# Editing a minibinder against a bacterial anti-sigma factor antagonist

Target sequence: MEITSRKMETNTIVSINGRLDAVSAPEFQNALLGLIDDGATMLLLDFDGVDYISSAGLRSILVVAKKLRSGQGELSVAMLHDTVKEVFEISGFSSILPIFDTVEAALS

Starting binder: DSEEERFIERLIALARDLLALFLRANGGRLDEEELKDFQAFAEALFEFLREINGKFTKEIVQRFVREVEEIIRKALEKNQ

In silico complex, binder last:
């Protein structure tokens, strides 16, 4: 799994490539928590390159969302595909965090 | 109260549907550790929603935990 980030106006866009599962979730969680500790308040997850998510992956997203919420920030997600999109729809994450079809839609 | 119970029933149904989706995505099976991860996620999601909504009795919280455990137990029986 590869994780990269870039600042884009008020958002920090985090691009994830590969699987978000029990093996990769700790690295994912630690990277995002590090960005928050460094002052990021608006994180946008770009899931264009994510082809699988497990329950451990979903839980890691909750941890980050909770951390951002406690600091009055926001976590959002874009570019969900296939089974990963279906997981997010069923998981009820849309009631917790904004989900966008595209990165451009999320940056408005 | 009855609003609290309806909310928990919807969340239990959601957990059941999500587990079914994970099973389908994984060839009809999840190992014991993956099922423990599912339980941990379901409980974390409920706790996050409790913090937002703020008013669940201990009885309703315990009901949610028991229902998720039952969902997991049934899935483990089918994996035999």
């Amino acid at each position: 799994m590869e994780i990269t980030s870039r600042k884009m106006e008020t958002n920090t866009i985090v691009s994830i490539n590969g699987r978000l599962d029990a093996v990769s979730a700790p690295e994912f969680q630690n990277a995002l928590l590090g960005l928050i500790d460094d002052g990021a308040t608006m994180l946008l997850l770009d899931f264009d390159g994510v082809d699988y998510i497990s329950s451990a992956g979903l839980r890691s997203i909750l941890v980050v969302a909770k951390k951002l919420r406690s600091g009055q920030g926001e976590l959002s997600v874009a570019m969900l595909h296939d089974t990963v999109k279906e997981v997010f729809e069923i998981s009820g994450f849309s009631s917790i965090l904004p989900i966008f079809d595209t990165v451009e839609a999320a940056l408005s | 109260d009855s609003e609290e119970e309806r909310f928990i029933e919807r969340l239990i149904a959601l957990a059941r549907d999500l587990l079914a989706l994970f099973l389908r995505a994984n060839g009809g099976r999840l190992d014991e550790e993956e099922l423990k991860d599912f339980q941990a996620f379901a409980e974390a999601l409920f706790e996050f929603l409790r913090e937002i909504n703020g008013k669940f009795t201990k009885e309703i919280v315990q009901r949610f935990v028991r229902e998720v455990e039952e969902i997991i137990r049934k899935a483990l029986e089918k994996n035999q």

All structures and outcomes here are computed, plausible but untested by experiment.

## Leu21 to Ala, Phe38 to Thr

Problem: Binder Leu21, on helix 1, packs against target Glu86, Val87 and Ile90; Phe38, on helix 2, grazes target Ser55. How does this mutant compare with the start?

Solution: The predicted loss is large. Thr38 hydrogen-bonds to Ser55, but Ala21 hardly reaches Val87 and Ile90, probably leaving that greasy patch underfilled.

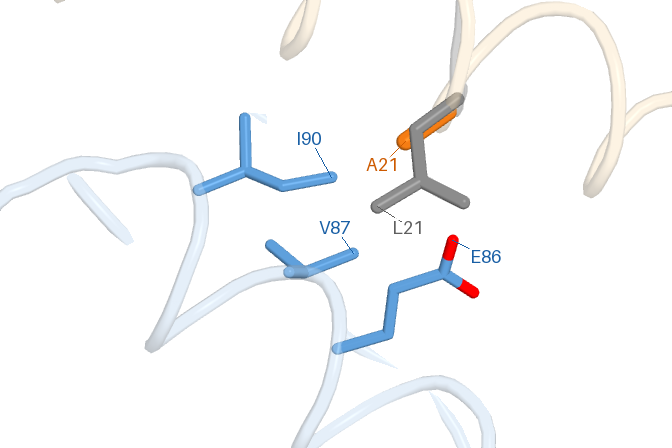
Leu21 to Ala beside Glu86, Val87 and Ile90, with old side chains gray, new ones orange and target residues blue. Each close-up shows one of several predicted models, with close polar atoms joined by dashes; only those that persist from model to model count as bonds in the text.

## Phe38 to Asn, Ile52 to Val

Problem: Binder Phe38 skims target Ser55, and Ile52, on helix 2, rests on target Arg69. What do smaller residues do?

Solution: Predicted affinity falls. Asn38 hydrogen-bonds to Ser55 and Val52 still meets Arg69, so these contacts offer no clear explanation.

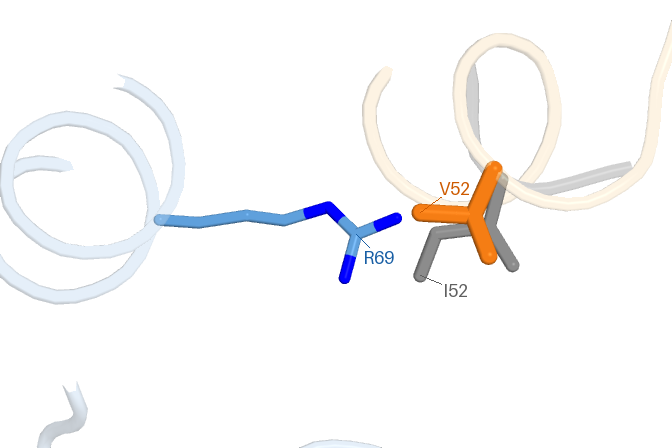
Ile52 to Val beside target Arg69.

## Phe38 to Leu, Phe41 to Glu

Problem: Near Phe38, binder Phe41 covers target Ser55, Leu58, Arg59, Leu62 and Phe93. What happens when both change?

Solution: The modelled interface deteriorates sharply, with no reliable placement of the binder. Burying glutamate's charge among hydrophobic residues is a likely cost.

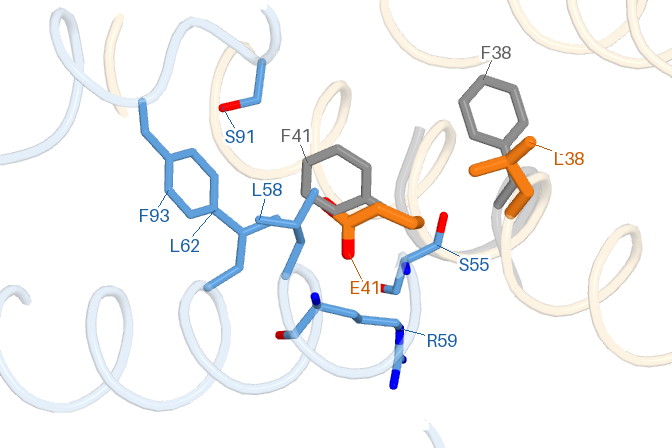
Phe41 to Glu and Phe38 to Leu, overlaid on the earlier pose, near target Leu58, Leu62 and Phe93.

## Leu14 to His, Leu18 to Phe

Problem: Both helix 1 leucines touch target Ile90 and Ser91, and Leu18 also meets Val87. How do rings fare?

Solution: They are predicted to impair binding greatly. His14 hydrogen-bonds to Ile90's backbone and Phe18 contacts target Leu58 and Val87, but binder residues 21, 22 and 26 lose contacts, suggesting crowding.

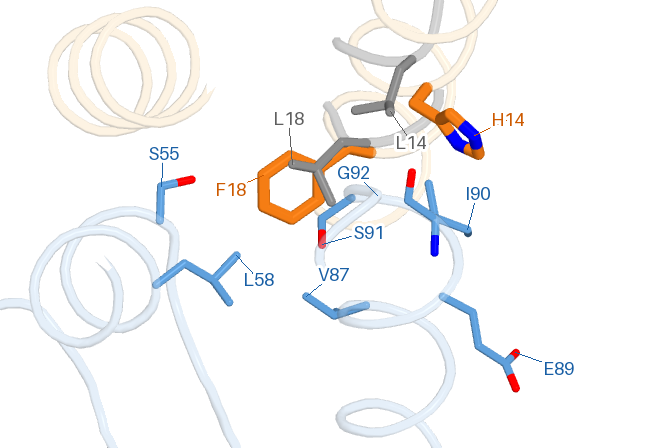
Leu14 to His and Leu18 to Phe near target Val87, Ile90 and Ser91.

## Asn26 to Phe, Phe41 to Leu

Problem: Binder Asn26, on helix 1, hydrogen-bonds to target Tyr52, while Phe41 spans target Leu58, Leu62 and Phe93. What follows these edits?

Solution: Predicted affinity falls steeply. Phe26 touches Tyr52 but cannot hydrogen-bond, and Leu41 misses Leu62 and Phe93. Either could be responsible.

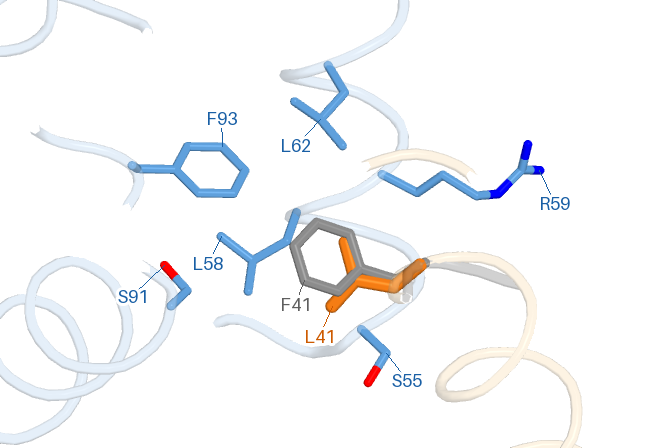
Phe41 to Leu near target Leu58, Leu62 and Phe93.

## Phe22 to Leu, Phe41 to Gln

Problem: Binder Phe22, on helix 1, contacts target Ser54, Ser55, Leu58 and Val87, sharing Leu58 with Phe41. How does replacing both turn out?

Solution: A large predicted loss leaves the binder's position uncertain. Smaller, and at 41 more polar, side chains probably cover Leu58 poorly.

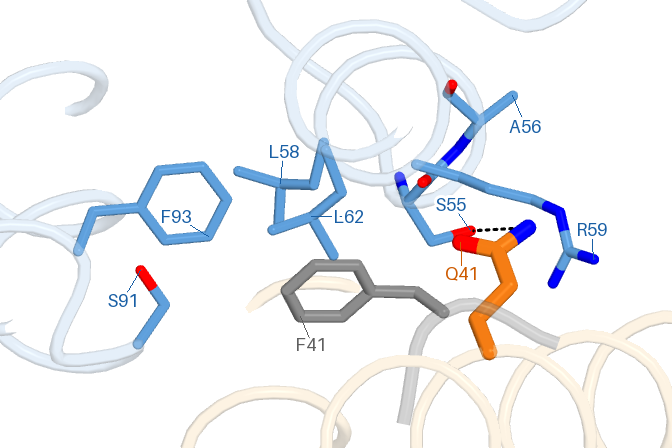
Phe41 to Gln near target Leu58, Arg59 and Leu62.

## Phe41 to Met, Leu45 to Tyr

Problem: Binder Phe41 and its helix 2 neighbor Leu45 both touch target Leu62. What comes of moving the ring one turn along?

Solution: The modelled interface improves, and this mutant becomes the running best. Met41 keeps target Ser55, Leu58 and Arg59. Tyr45 packs against target Leu62, Gly92, Phe93 and Ile96 and hydrogen-bonds to Gly92's backbone. It plausibly fills the space Met41 leaves and more, though neither edit is tried alone.

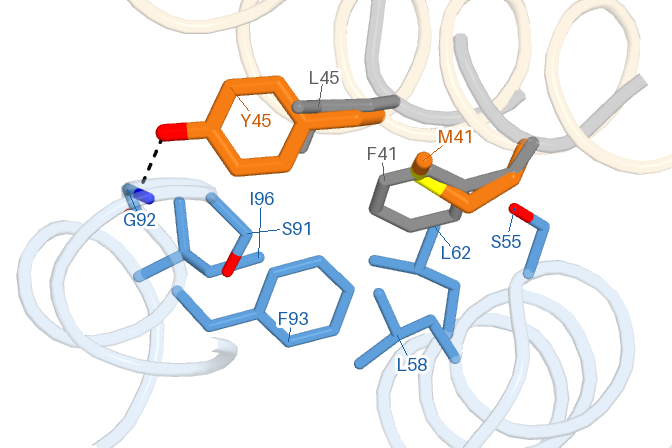
Phe41 to Met and Leu45 to Tyr near target Leu62, Gly92, Phe93 and Ile96.

## Leu14 to Val, Phe38 to Ser

Problem: In the running best, Leu14 only brushes target Ile90, and Phe38 target Ser55. What does shrinking them do?

Solution: It is predicted to diminish binding severely, although Val14 meets target Ser91 and Ser38 hydrogen-bonds to Ser55. The contacts do not explain this; Phe38 may support the binder's own fold.

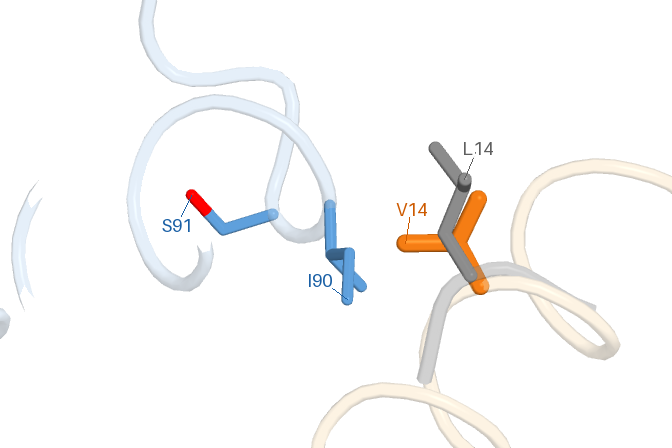
Leu14 to Val beside target Ile90 and Ser91.

## Leu18 to Met, Phe48 to Lys

Problem: Binder Leu18 meets target Val87, Ile90 and Ser91; Phe48, on helix 2, contacts target Leu62, Ala65, Lys66, Arg69 and Ile96. What is the effect?

Solution: Predicted affinity falls drastically, and no dependable pose emerges. Lys48 would replace a broad ring with a positive charge beside Lys66 and Arg69, probably repelling them.

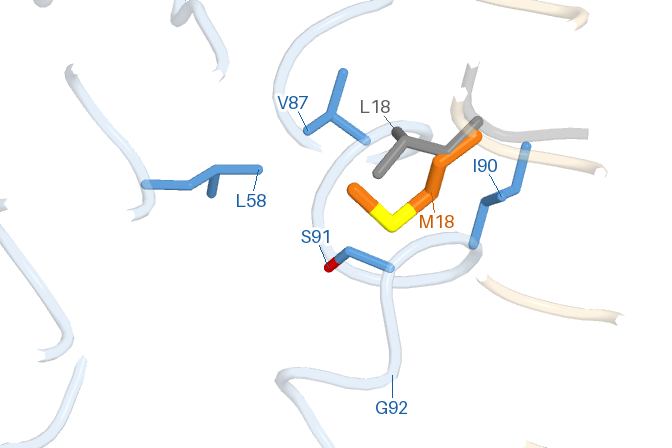
Leu18 to Met, overlaid on the earlier pose, near target Val87, Ile90 and Ser91.

## Asn26 to Trp, Tyr45 to Val

Problem: Binder Asn26 hydrogen-bonds to target Tyr52, and Tyr45 to target Gly92's backbone. How does this mutant fare?

Solution: The result is a heavy predicted loss. Trp26 keeps its bond and adds target Thr83, but Val45 loses Gly92, and binder Arg24's salt bridge to target Glu86 disappears. Both lost polar links may matter.

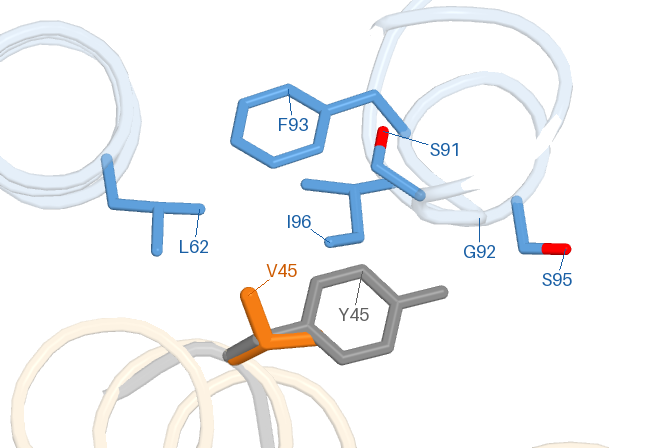
Tyr45 to Val near target Leu62, Gly92 and Phe93.

## Phe22 to Glu, Asp37 to Leu

Problem: Binder Phe22 lies against target Ser54, Leu58 and Val87; Asp37, on helix 2, touches target Ala56. What happens as they trade polarity?

Solution: The modelled interface deteriorates badly. Leu37 keeps Ala56, while Glu22 hydrogen-bonds to target Ser55 but abandons Leu58 and Val87. Polar bonds seem a poor substitute for that packing.

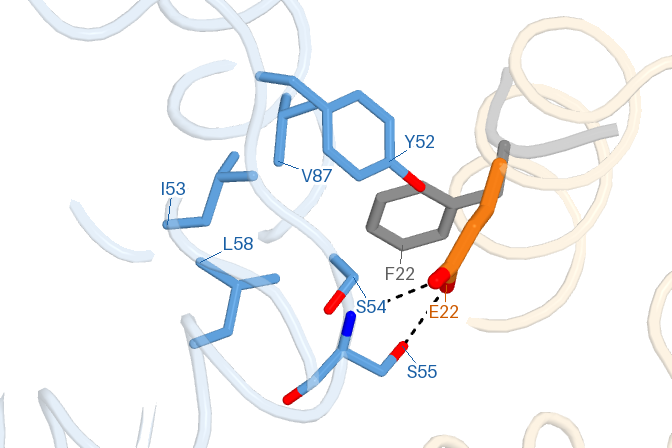
Phe22 to Glu near target Ser55, Leu58 and Val87.

## Glu9 to Ala, Ala25 to Leu

Problem: On helix 1, binder Glu9 has no lasting target contact, and Ala25 just reaches target Tyr52 and Thr83. What do these edits bring?

Solution: A predicted gain, so both join the running best. Leu25 packs against Tyr52 and Thr83, probably filling a gap. Ala9 stays clear of the target, though it might stabilize the helix.

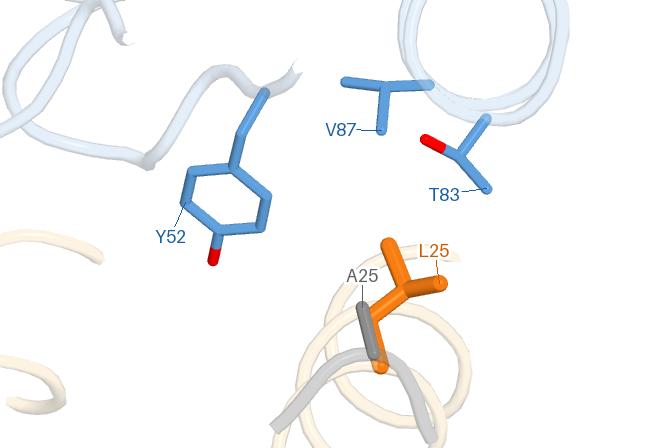
Ala25 to Leu beside target Tyr52 and Thr83.

## Leu14 to Tyr, Leu49 to Val

Problem: Binder Leu14 grazes target Ile90; Leu49, on helix 2, rests on target Ile96. Does predicted binding shift?

Solution: It holds about level, and the running best stands. Tyr14 gains target Ser91 and Gly92 while Val49 draws back from Ile96, changes that may cancel.

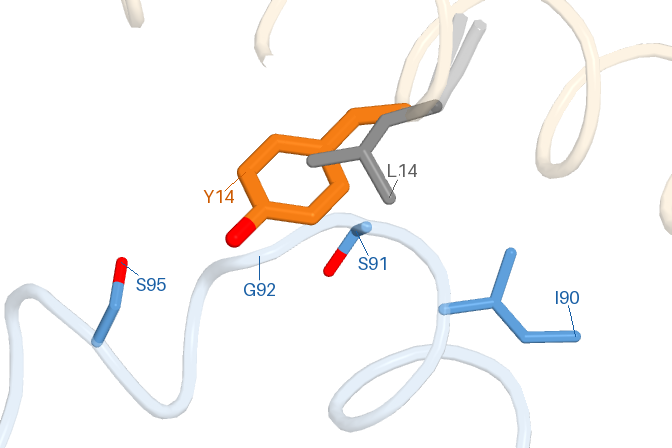
Leu14 to Tyr near target Ile90, Ser91 and Gly92.

## Phe22 to Thr, Ala44 to Val

Problem: Binder Phe22 covers target Leu58 and Val87; Ala44, on helix 2, skims target Arg59 and Leu62. What results?

Solution: Predicted affinity falls a long way. Val44 packs on both partners, but Thr22 makes no stable target contact, again suggesting that position 22 needs bulk.

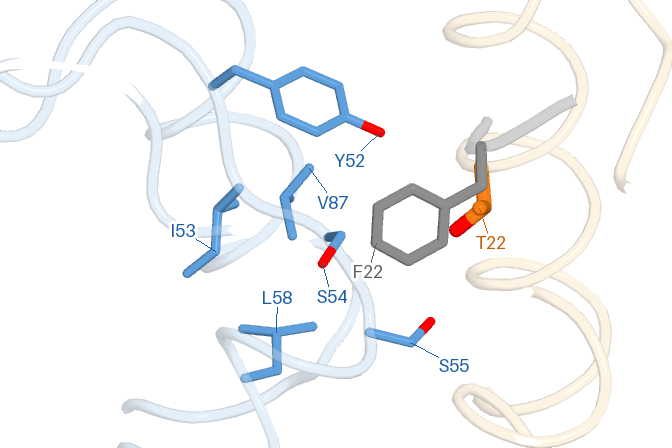
Phe22 to Thr near target Ser54, Leu58 and Val87.

## Tyr45 to Ser, Ile52 to Phe

Problem: Binder Tyr45 now hydrogen-bonds to target Ser95 as well as Gly92, and Ile52 touches target Arg69 and Ile96. How do these edits perform?

Solution: They are predicted to impair binding. Ser45 has a hydroxyl but seems too short for either bond, and scarcely meets target Leu62 and Phe93. Phe52 retains only Arg69.

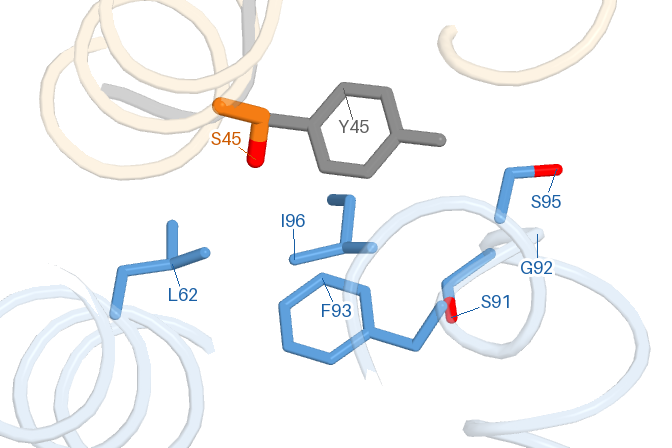
Tyr45 to Ser near target Gly92, Phe93 and Ser95.

## Tyr45 to Ile, Glu51 to Gln

Problem: Binder Tyr45 bonds to target Gly92 and Ser95; Glu51, on helix 2, forms a salt bridge with target Lys66. What happens to this mutant?

Solution: The modelled interface deteriorates. Ile45 packs on target Leu62 and Phe93 without the hydrogen bonds, and neutral Gln51 only grazes Lys66. Either change could contribute.

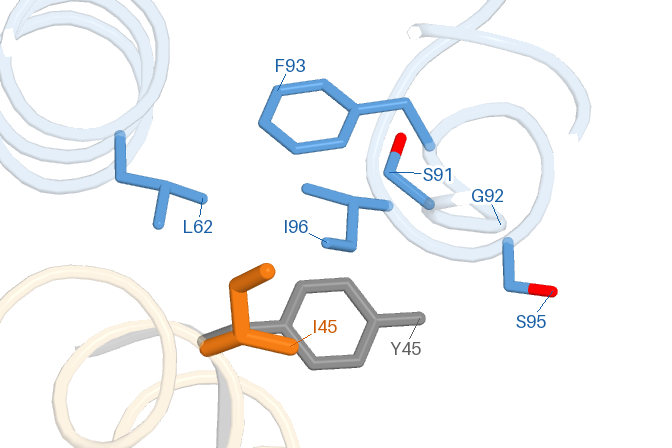
Tyr45 to Ile near target Leu62, Gly92 and Phe93.

## Ala40 to Glu, Glu51 to Ser

Problem: Binder Ala40, on helix 2, brushes target Arg59, while Glu51 pairs with target Lys66. What does relocating the charge do?

Solution: Predicted affinity is essentially unchanged, and neither edit is kept. Glu40 merely brushes Arg59, and Ser51 target Arg69. The salt bridge appears dispensable, pointing to Tyr45's replacement as the previous mutant's main cost.

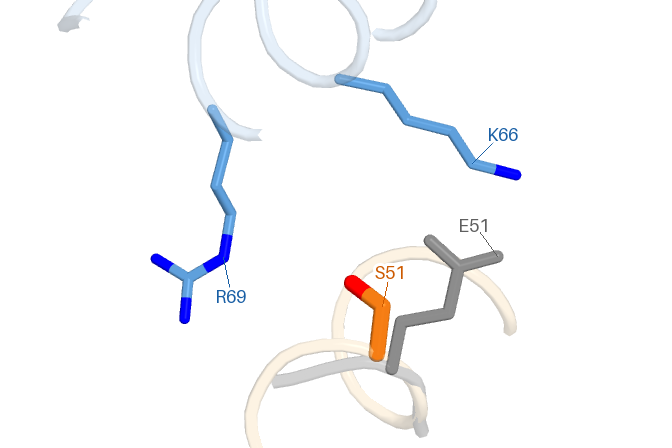
Glu51 to Ser near target Lys66 and Arg69.

## Asn26 to Arg, Phe48 to Lys

Problem: Binder Asn26 bonds to target Tyr52, and Phe48 lies among target Leu62, Lys66 and Arg69. How do positive charges fare here?

Solution: The predicted loss is severe, with no trustworthy docked arrangement. Both Lys48 mutants behave this way, consistent with charge repulsion and lost packing.

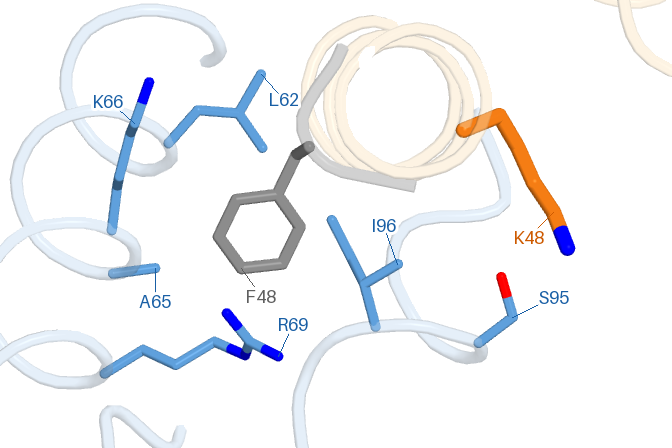
Phe48 to Lys, overlaid on the earlier pose, near target Leu62, Lys66 and Arg69.

## Tyr45 to Val, Leu49 to Asn

Problem: Binder Tyr45 and Leu49 both pack against target Ile96. What follows when both change?

Solution: The pair is predicted to diminish binding greatly. Val45 and Asn49 make only glancing contacts, probably leaving target Leu62, Phe93 and Ile96 poorly covered.

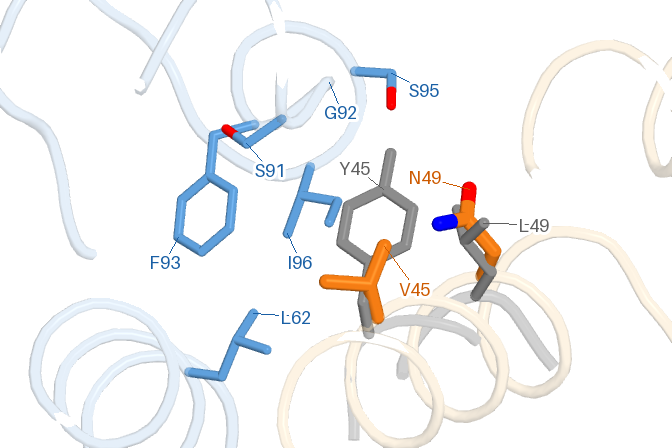
Tyr45 to Val and Leu49 to Asn near target Leu62, Phe93 and Ile96.

## The overall best design

The best design carries Glu9 to Ala, Ala25 to Leu, Phe41 to Met and Leu45 to Tyr. Together they are predicted to boost binding over the start, with a confidently modelled interface.

Final binder: DSEEERFIARLIALARDLLALFLRLNGGRLDEEELKDFQAMAEAYFEFLREINGKFTKEIVQRFVREVEEIIRKALEKNQ

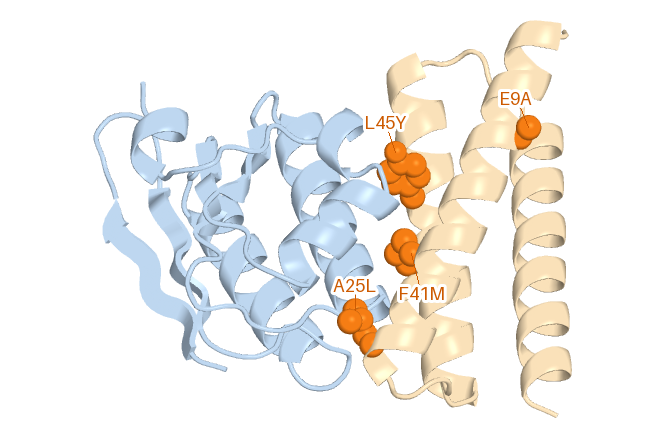
The final complex, with the target pale blue, the binder pale orange and changed side chains as orange spheres.

## What this target wants

Because the edits come in pairs, these preferences are inferred. On binder helix 1, the predictions favor leucines at 18 and 21 against target Ile90 and its neighbors, Phe22 over target Leu58 and Val87, and Leu25 with a hydrogen-bonding Asn26 at target Tyr52.

On helix 2, they favor Met41 against target Leu58, paired with Tyr45, whose ring covers target Leu62, Phe93 and Ile96 while its hydroxyl can reach Gly92 and Ser95. Phe48 and hydrophobic residues at 49 and 52 complete the cover over Ile96. Binder positions 40 and 51 look more tolerant.

The predictions disfavor shrinking 21, 22 or 45, placing polar side chains at 22 or 41, and putting lysine at 48. Every mutant replacing Phe38 also shows a predicted loss, despite that residue's slight target contact.